The starting design is a 67-residue helical minibinder set against a symmetrical bis(5'-nucleosyl)-tetraphosphatase from Bacillota. All structures and binding effects here are inferred by computation, not observed in experiments.

Target sequence: MDYDTLAAAVKKRISKKRFAHSLGVMEVAVQLAKRYGCDVEKTRIAAICHDCAKNESREQLLQKADQYGMILDDVVYYETQLMHGPVGSLIARHELGVEDEEILAAIAHHTTGIKEMSLLDKIIYLSDFVEPGRNYPGVEILRELAFVDLDRALIQAFDNTIRYVLSLDSVLHPNTIEARNQLIMRIGG

Starting design: DMDEEDEKEYRKLLREEGVSEKRQEFYIRFAKRQVKYYKENSDLSDEEIFEKTKQEILNMIDFYEDR

The two are predicted to dock like this:
């Protein structure tokens, strides 16, 4: 399915604000894909689709998981904010016609990370933090680092997520820990 | 150190933005760090620190509550 068809379909599924965010993610993700040698068209598709389940309620997300036979792990089940990654991948596959497993994986992993992230996984995860609409304190430093050292930028993004989750005394997904640990061990930090 | 009246104003802002009571503590801890940082590293007045920190909280709400 081509990008224009997918973008139109996603636009109908999510709010104007969410779609504008997805366009922002695509903009920076394409720049990162060119910088690091990732397939640009796969990147565009993964970016535009990544939040396709974001405006679904908890009940709707659970119904989709059941409908498509996905068993959610306990942490994703407990924390609704993590569901739109895996369930969004199901929607992209079954309702939007996305067939590329690398694209589907990037959608699924964008909420938690994964041990052994592909280049596309890394780009989509990081683009969510640094898309042009983000204005949180420190975002400009992270944007600069993203184009200098992708893995170090990812470690900072994971640190941001982990600190946030710990500050809420909330569940921390094991994938986030494993993804960060692997990046640390790879760069010798 | 962040004064008690400013903290009440930040908490009022967070409630108006629909931030849950549990999540409000995250933003209040951030505000305390920022106020300390600006007092130690800038010439900003107390009112300028308050307004700057308030805007940073709003920007963080846009990011974290959107995730």

The binder's second helix lies against target Y164, S167 and L168. Its third helix runs along the target loop from R134 to P137, and its tail reaches the target's basic residues R18 and K54. Mutations always refer to the binder.

## Step 1: N59G

N59, in the third helix, rests on target N135 and hydrogen-bonds to its backbone. N59G is predicted to be favorable for binding and becomes the working design. Glycine only grazes target N135 and Y136, but binder M60 now packs against Y136. Removing the side chain may let the helix settle closer to the loop.

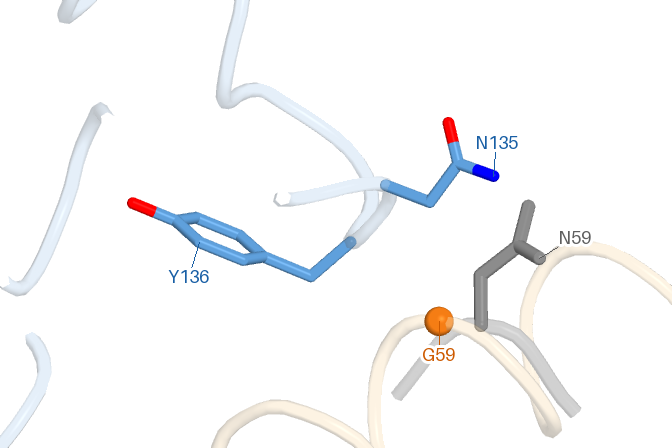
N59G beside target N135 and Y136, with the old side chain in gray, the new in orange and target residues in blue. Only one of the repeated predictions is pictured each time, with dashes for its possible hydrogen bonds; a bond that most other predictions lack is treated as absent in the text.

## Step 2: D66N

D66, in the tail, forms salt bridges with target K17 and R18. The computed effect of D66N on binding is negative, so aspartate stays. Asparagine keeps only a backbone hydrogen bond to target K54. The two side chains are similar in size, which points to the lost charge as the cause.

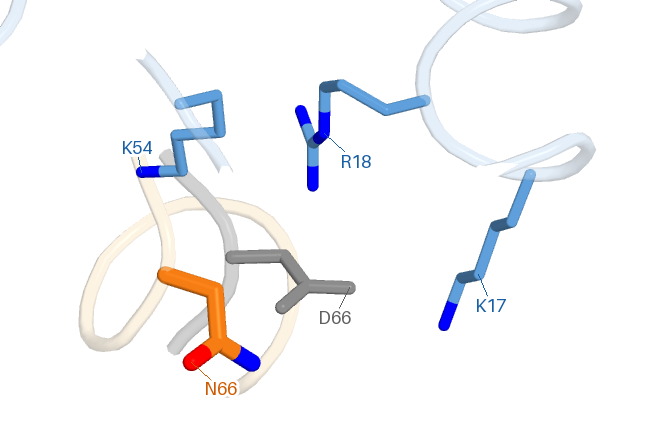
D66N near target K17, R18 and K54.

## Step 3: R23A/D66N

The same tail mutation is joined by one at R23, which lies on target L168 from the second helix. Basically, R23A/D66N leaves predicted binding about where it was, and it is not kept. Alanine still touches L168, and binder K22 gains a salt bridge with target D169. Since D66N alone is unfavorable, R23A appears to offset its cost.

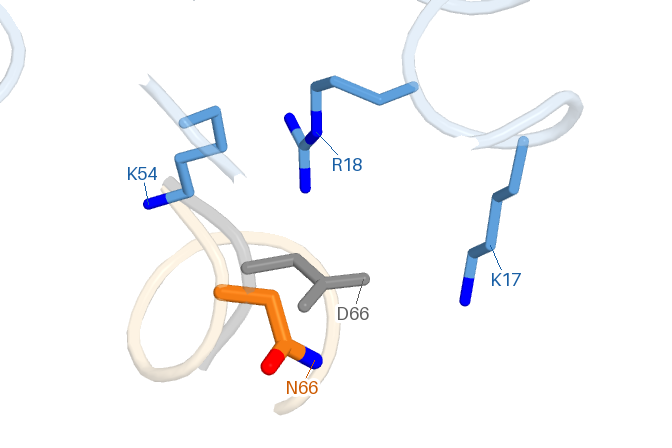
The D66N part of the pair, with target K17, R18 and K54.

## Step 4: E65Q/R67M

E65, ending the third helix, brushes target Q81 and Y164, while terminal R67 pairs with target D128 and leans on F129. E65Q/R67M is about neutral for modelled binding, and the working design stands. Q65 makes a backbone hydrogen bond to target Q81, and M67 rests on target T161. The new contacts seem to balance those lost.

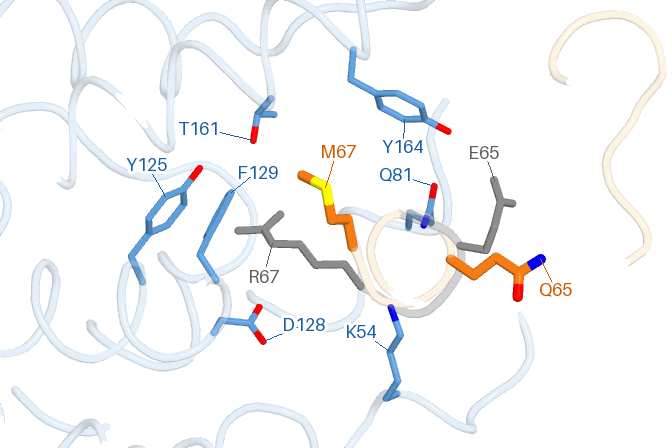
E65Q/R67M among target residues including Q81, D128, F129 and T161.

## Step 5: F26V

F26, in the second helix, packs against target Y164 and S167. The predicted effect of F26V on binding is negative, and it is discarded. Valine touches target S167 and L168 but no longer Y164, probably because it lacks the reach of an aromatic ring.

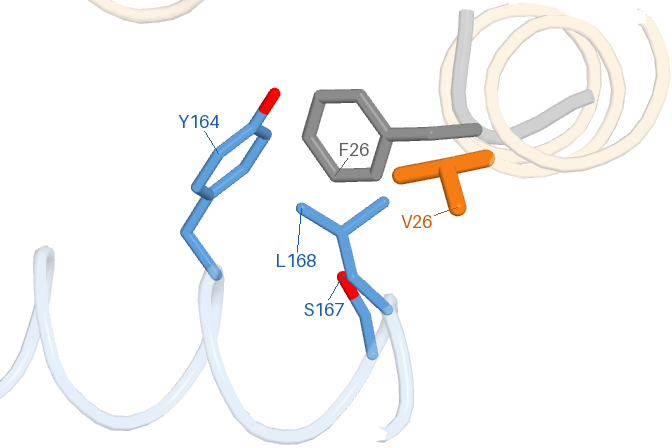
F26V facing target Y164, S167 and L168.

## Step 6: M60Q/F63L

In the third helix, M60 covers target Y136 and P137, and F63 sits among target F129, R134 and Y136. M60Q/F63L pushes predicted binding downward and is dropped. The complex cannot be modelled reliably, so the new contacts are unknown. A polar glutamine may suit this nonpolar patch poorly, but the two mutations are not separated here.

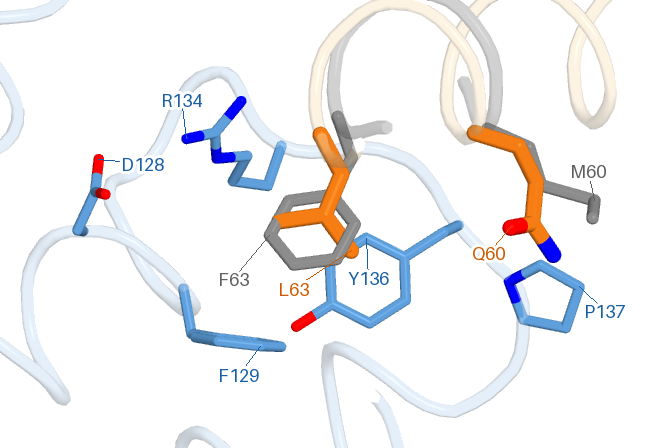
M60Q/F63L with target F129, R134, Y136 and P137.

## Step 7: E17N/K54A

Binder E17, in the first helix, and binder K54, in the third, make no lasting contact with the target. E17N/K54A is favorable for predicted binding and joins the working design. Both new residues also stay clear of the target, although binder Y64 gains packing and a hydrogen bond with target N160. The contacts offer no direct explanation.

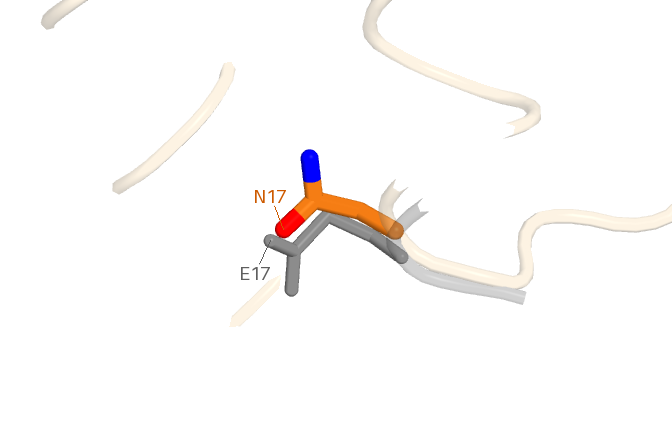
E17N, with no target residue close enough to draw.

## Step 8: F63V/R67P

F63 fills the space by target F129, R134 and Y136, and R67 engages target D128 and F129. The modelled effect of F63V/R67P on binding is negative, so neither is kept. Valine retains the same neighbors, but proline gives up the salt bridge and the F129 contact. Those losses, or looser packing by the smaller valine, could be responsible.

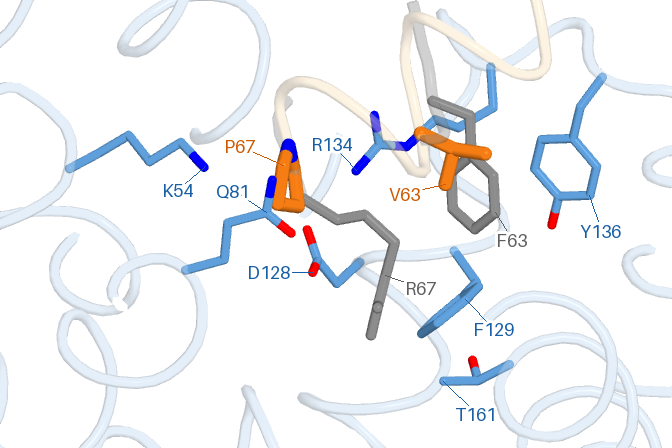
F63V/R67P among target residues including D128, F129, R134 and Y136.

## Step 9: R29N/Y64N/E65H/D66E

R29 hydrogen-bonds to the backbone of target S167, and Y64 lies on target N160 and Y164. E65 skims the surface, while D66 pairs with target K17 and R18. Basically, the four mutations push predicted binding far downward, and they are rejected. No dependable pose emerges. Disturbing several anchors at once is the likely cause, and no single mutation can be blamed.

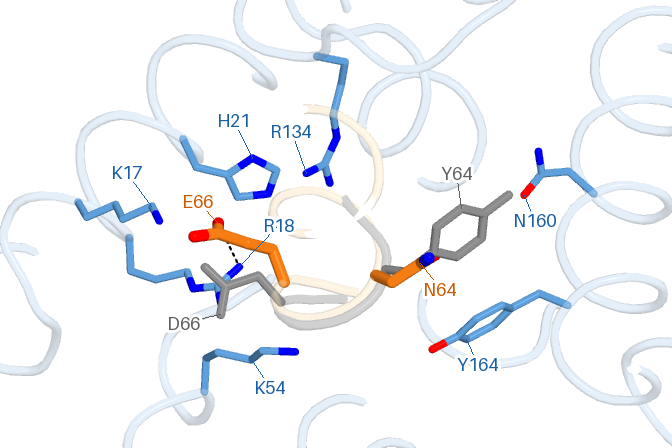
Y64N and D66E with target K17, R18, K54, N160 and Y164.

## Step 10: F26Y/Q34R/E56D/F63L

F26 touches target Y164 and S167, while Q34, further along the second helix, has no regular partner. E56 meets target P137, and F63 meets target F129, R134 and Y136. This set is predicted to be favorable for binding, and all four are carried forward.

Y26 extends its contacts to target L168, R34 joins D56 on target P137, and L63 keeps the partners of phenylalanine. Binder Y27 gains a hydrogen bond to target Y164, though binder D62 loses its salt bridge with target K17 and nears the like-charged E131. Broader packing may explain the net gain, but the credit belongs to the group. The tolerance of leucine here also casts suspicion on M60Q in step 6.

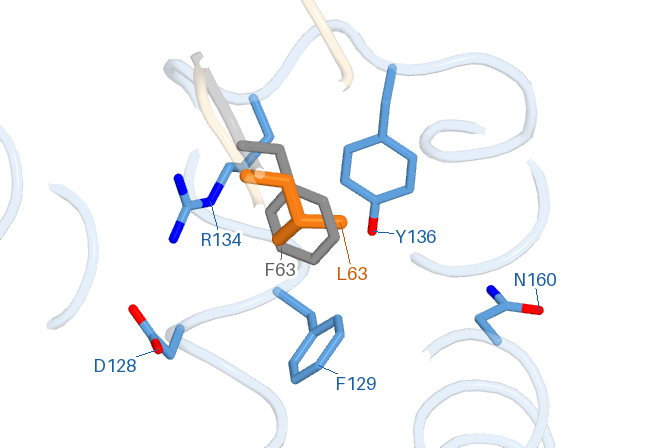
F63L beside target F129, R134 and Y136.

## Step 11: Y64L/D66N

Y64 now packs against target T161 and Y164 and hydrogen-bonds to T161, while D66 pairs with target K54. The expected effect of Y64L/D66N on binding is negative, and the pair is set aside. Leucine keeps the Y164 contact but loses T161, and the tail's salt bridge disappears. Binder R23 and Y27 also lose their hydrogen bonds to target Y164. Either mutation could contribute.

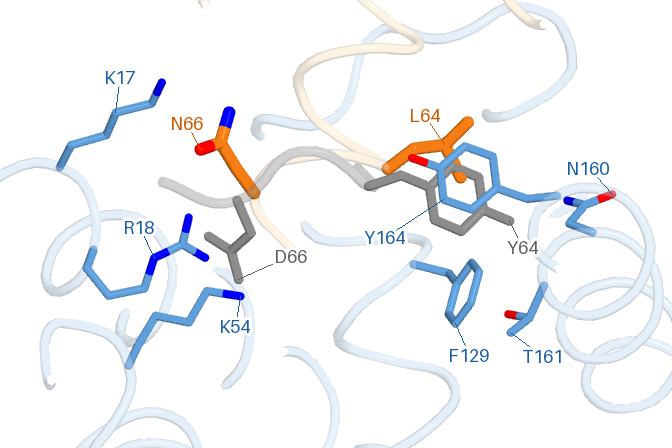
Y64L/D66N with target R18, K54, T161 and Y164.

## Step 12: I61V/Y64L

The replacement of Y64, the partner of target T161, is now combined with one at I61, a third-helix residue with no stable target contact. I61V/Y64L pushes computed binding downward and is not adopted. V61 stays off the target, and L64 again lacks the hydrogen bonds to T161. The shared loss suggests that tyrosine's ring and hydroxyl matter, although Y64L is not tested alone.

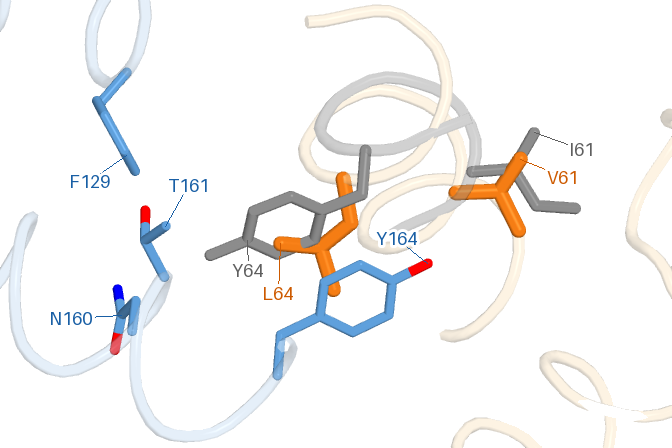
I61V/Y64L near target F129, N160, T161 and Y164.

## Step 13: R23L/Y26E/R34P/R67E

R23 and Y26 both touch target Y164 and L168, R34 rests on target P137, and R67 now has no steady partner. The combination is strongly unfavorable for predicted binding and is discarded. The binder can no longer be placed with confidence. Proline may distort the second helix, and glutamate at position 26 would put a charge against a largely nonpolar surface.

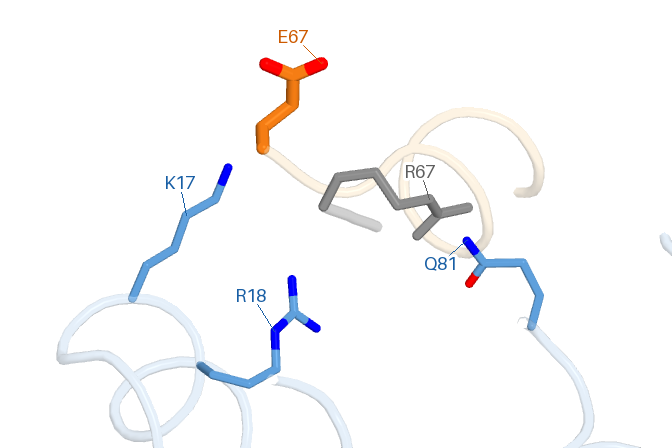
R67E with target K17, R18 and Q81.

## Step 14: Y26I

Y26 spans target Y164, S167 and L168. The predicted effect of Y26I on binding is strongly negative, so tyrosine stays. Isoleucine loses Y164, as valine did, and binder R29 loses its hydrogen bond to target S167. Hydrophobicity alone seems insufficient here: both β-branched residues miss a contact that both aromatic residues make.

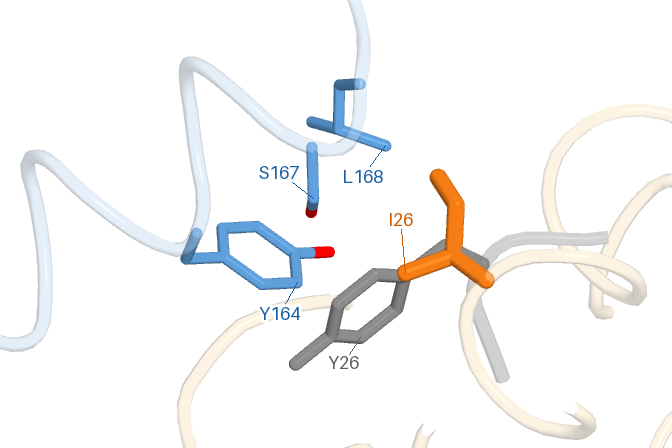
Y26I against target Y164, S167 and L168.

## Step 15: R23V/Y38H

R23 hydrogen-bonds to target Y164 and lies on L168, whereas Y38, also in the second helix, has no consistent target contact. Basically, R23V/Y38H pushes predicted binding upward, giving a new working design. Valine keeps the L168 contact, and H38 remains unengaged. Binder Y27 and M60 now pack against target Y164, and D66 gains a salt bridge with target R18. Together with step 3, this suggests that a small nonpolar residue suits position 23, though Y38H may contribute.

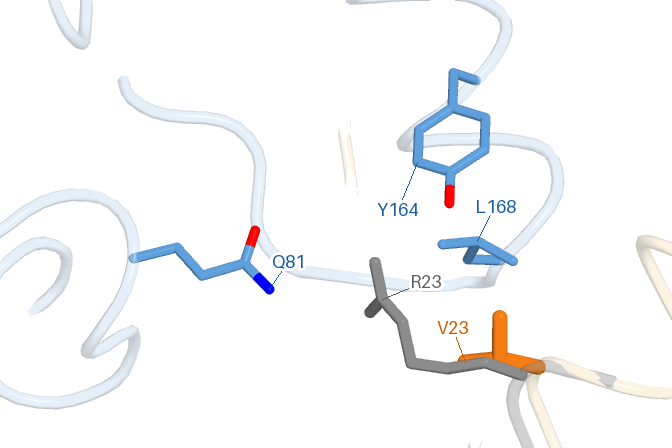
R23V near target Q81, Y164 and L168.

## Step 16: K22R/G59Y

K22 hydrogen-bonds to the backbone of target L168, and G59 lightly touches target N135 and Y136. K22R/G59Y is predicted to be strongly unfavorable for binding and is rejected. R22 loses hold of the target. Y59 packs against N135 and Y136, but binder Y27 loses its hydrogen bond to target Y164, and Y64 its packing on target T161. The bulky ring may wedge the helix away from the loop, although the loss at position 22 could also matter.

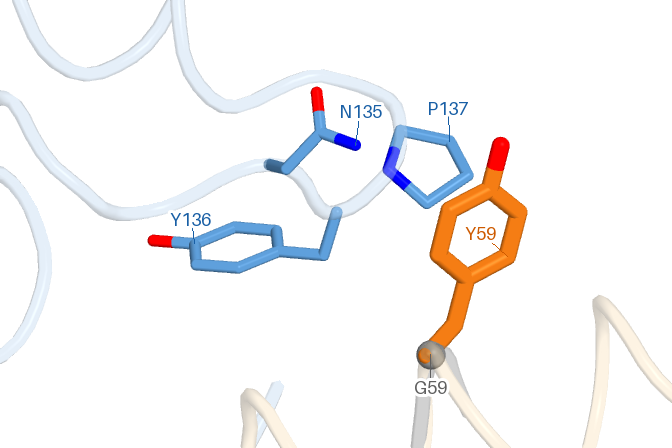
G59Y by target N135, Y136 and P137, with the old binder laid onto the new pose.

## The resulting design

The best design is that of step 15, carrying E17N/R23V/F26Y/Q34R/Y38H/K54A/E56D/N59G/F63L. It is predicted to bind far better than the start, with a confidently modelled interface.

Final sequence: DMDEEDEKEYRKLLRENGVSEKVQEYYIRFAKRRVKYHKENSDLSDEEIFEKTAQDILGMIDLYEDR

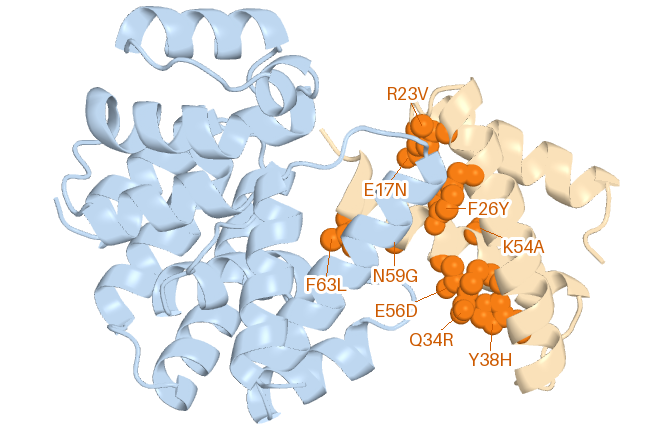
The final complex, with the target in pale blue, the binder in pale orange and side chains that differ from the start as orange spheres.

The predictions favor a binder that surrounds target Y164 with an aromatic residue at position 26, tyrosines at 27 and 64, and methionine at 60. Nonpolar side chains at 60 and 63 cover target F129, Y136 and P137, while a small nonpolar residue at 23 suffices for target L168. Glycine at 59 appears to leave room for the target loop, and aspartate at 66 complements target K17 and R18.

They argue most directly against β-branched residues at 26 and against removing the charge at 66. Less certainly, because the evidence comes from combined mutations, they disfavor bulk at 59, a polar residue at 60 and the loss of tyrosine at 64.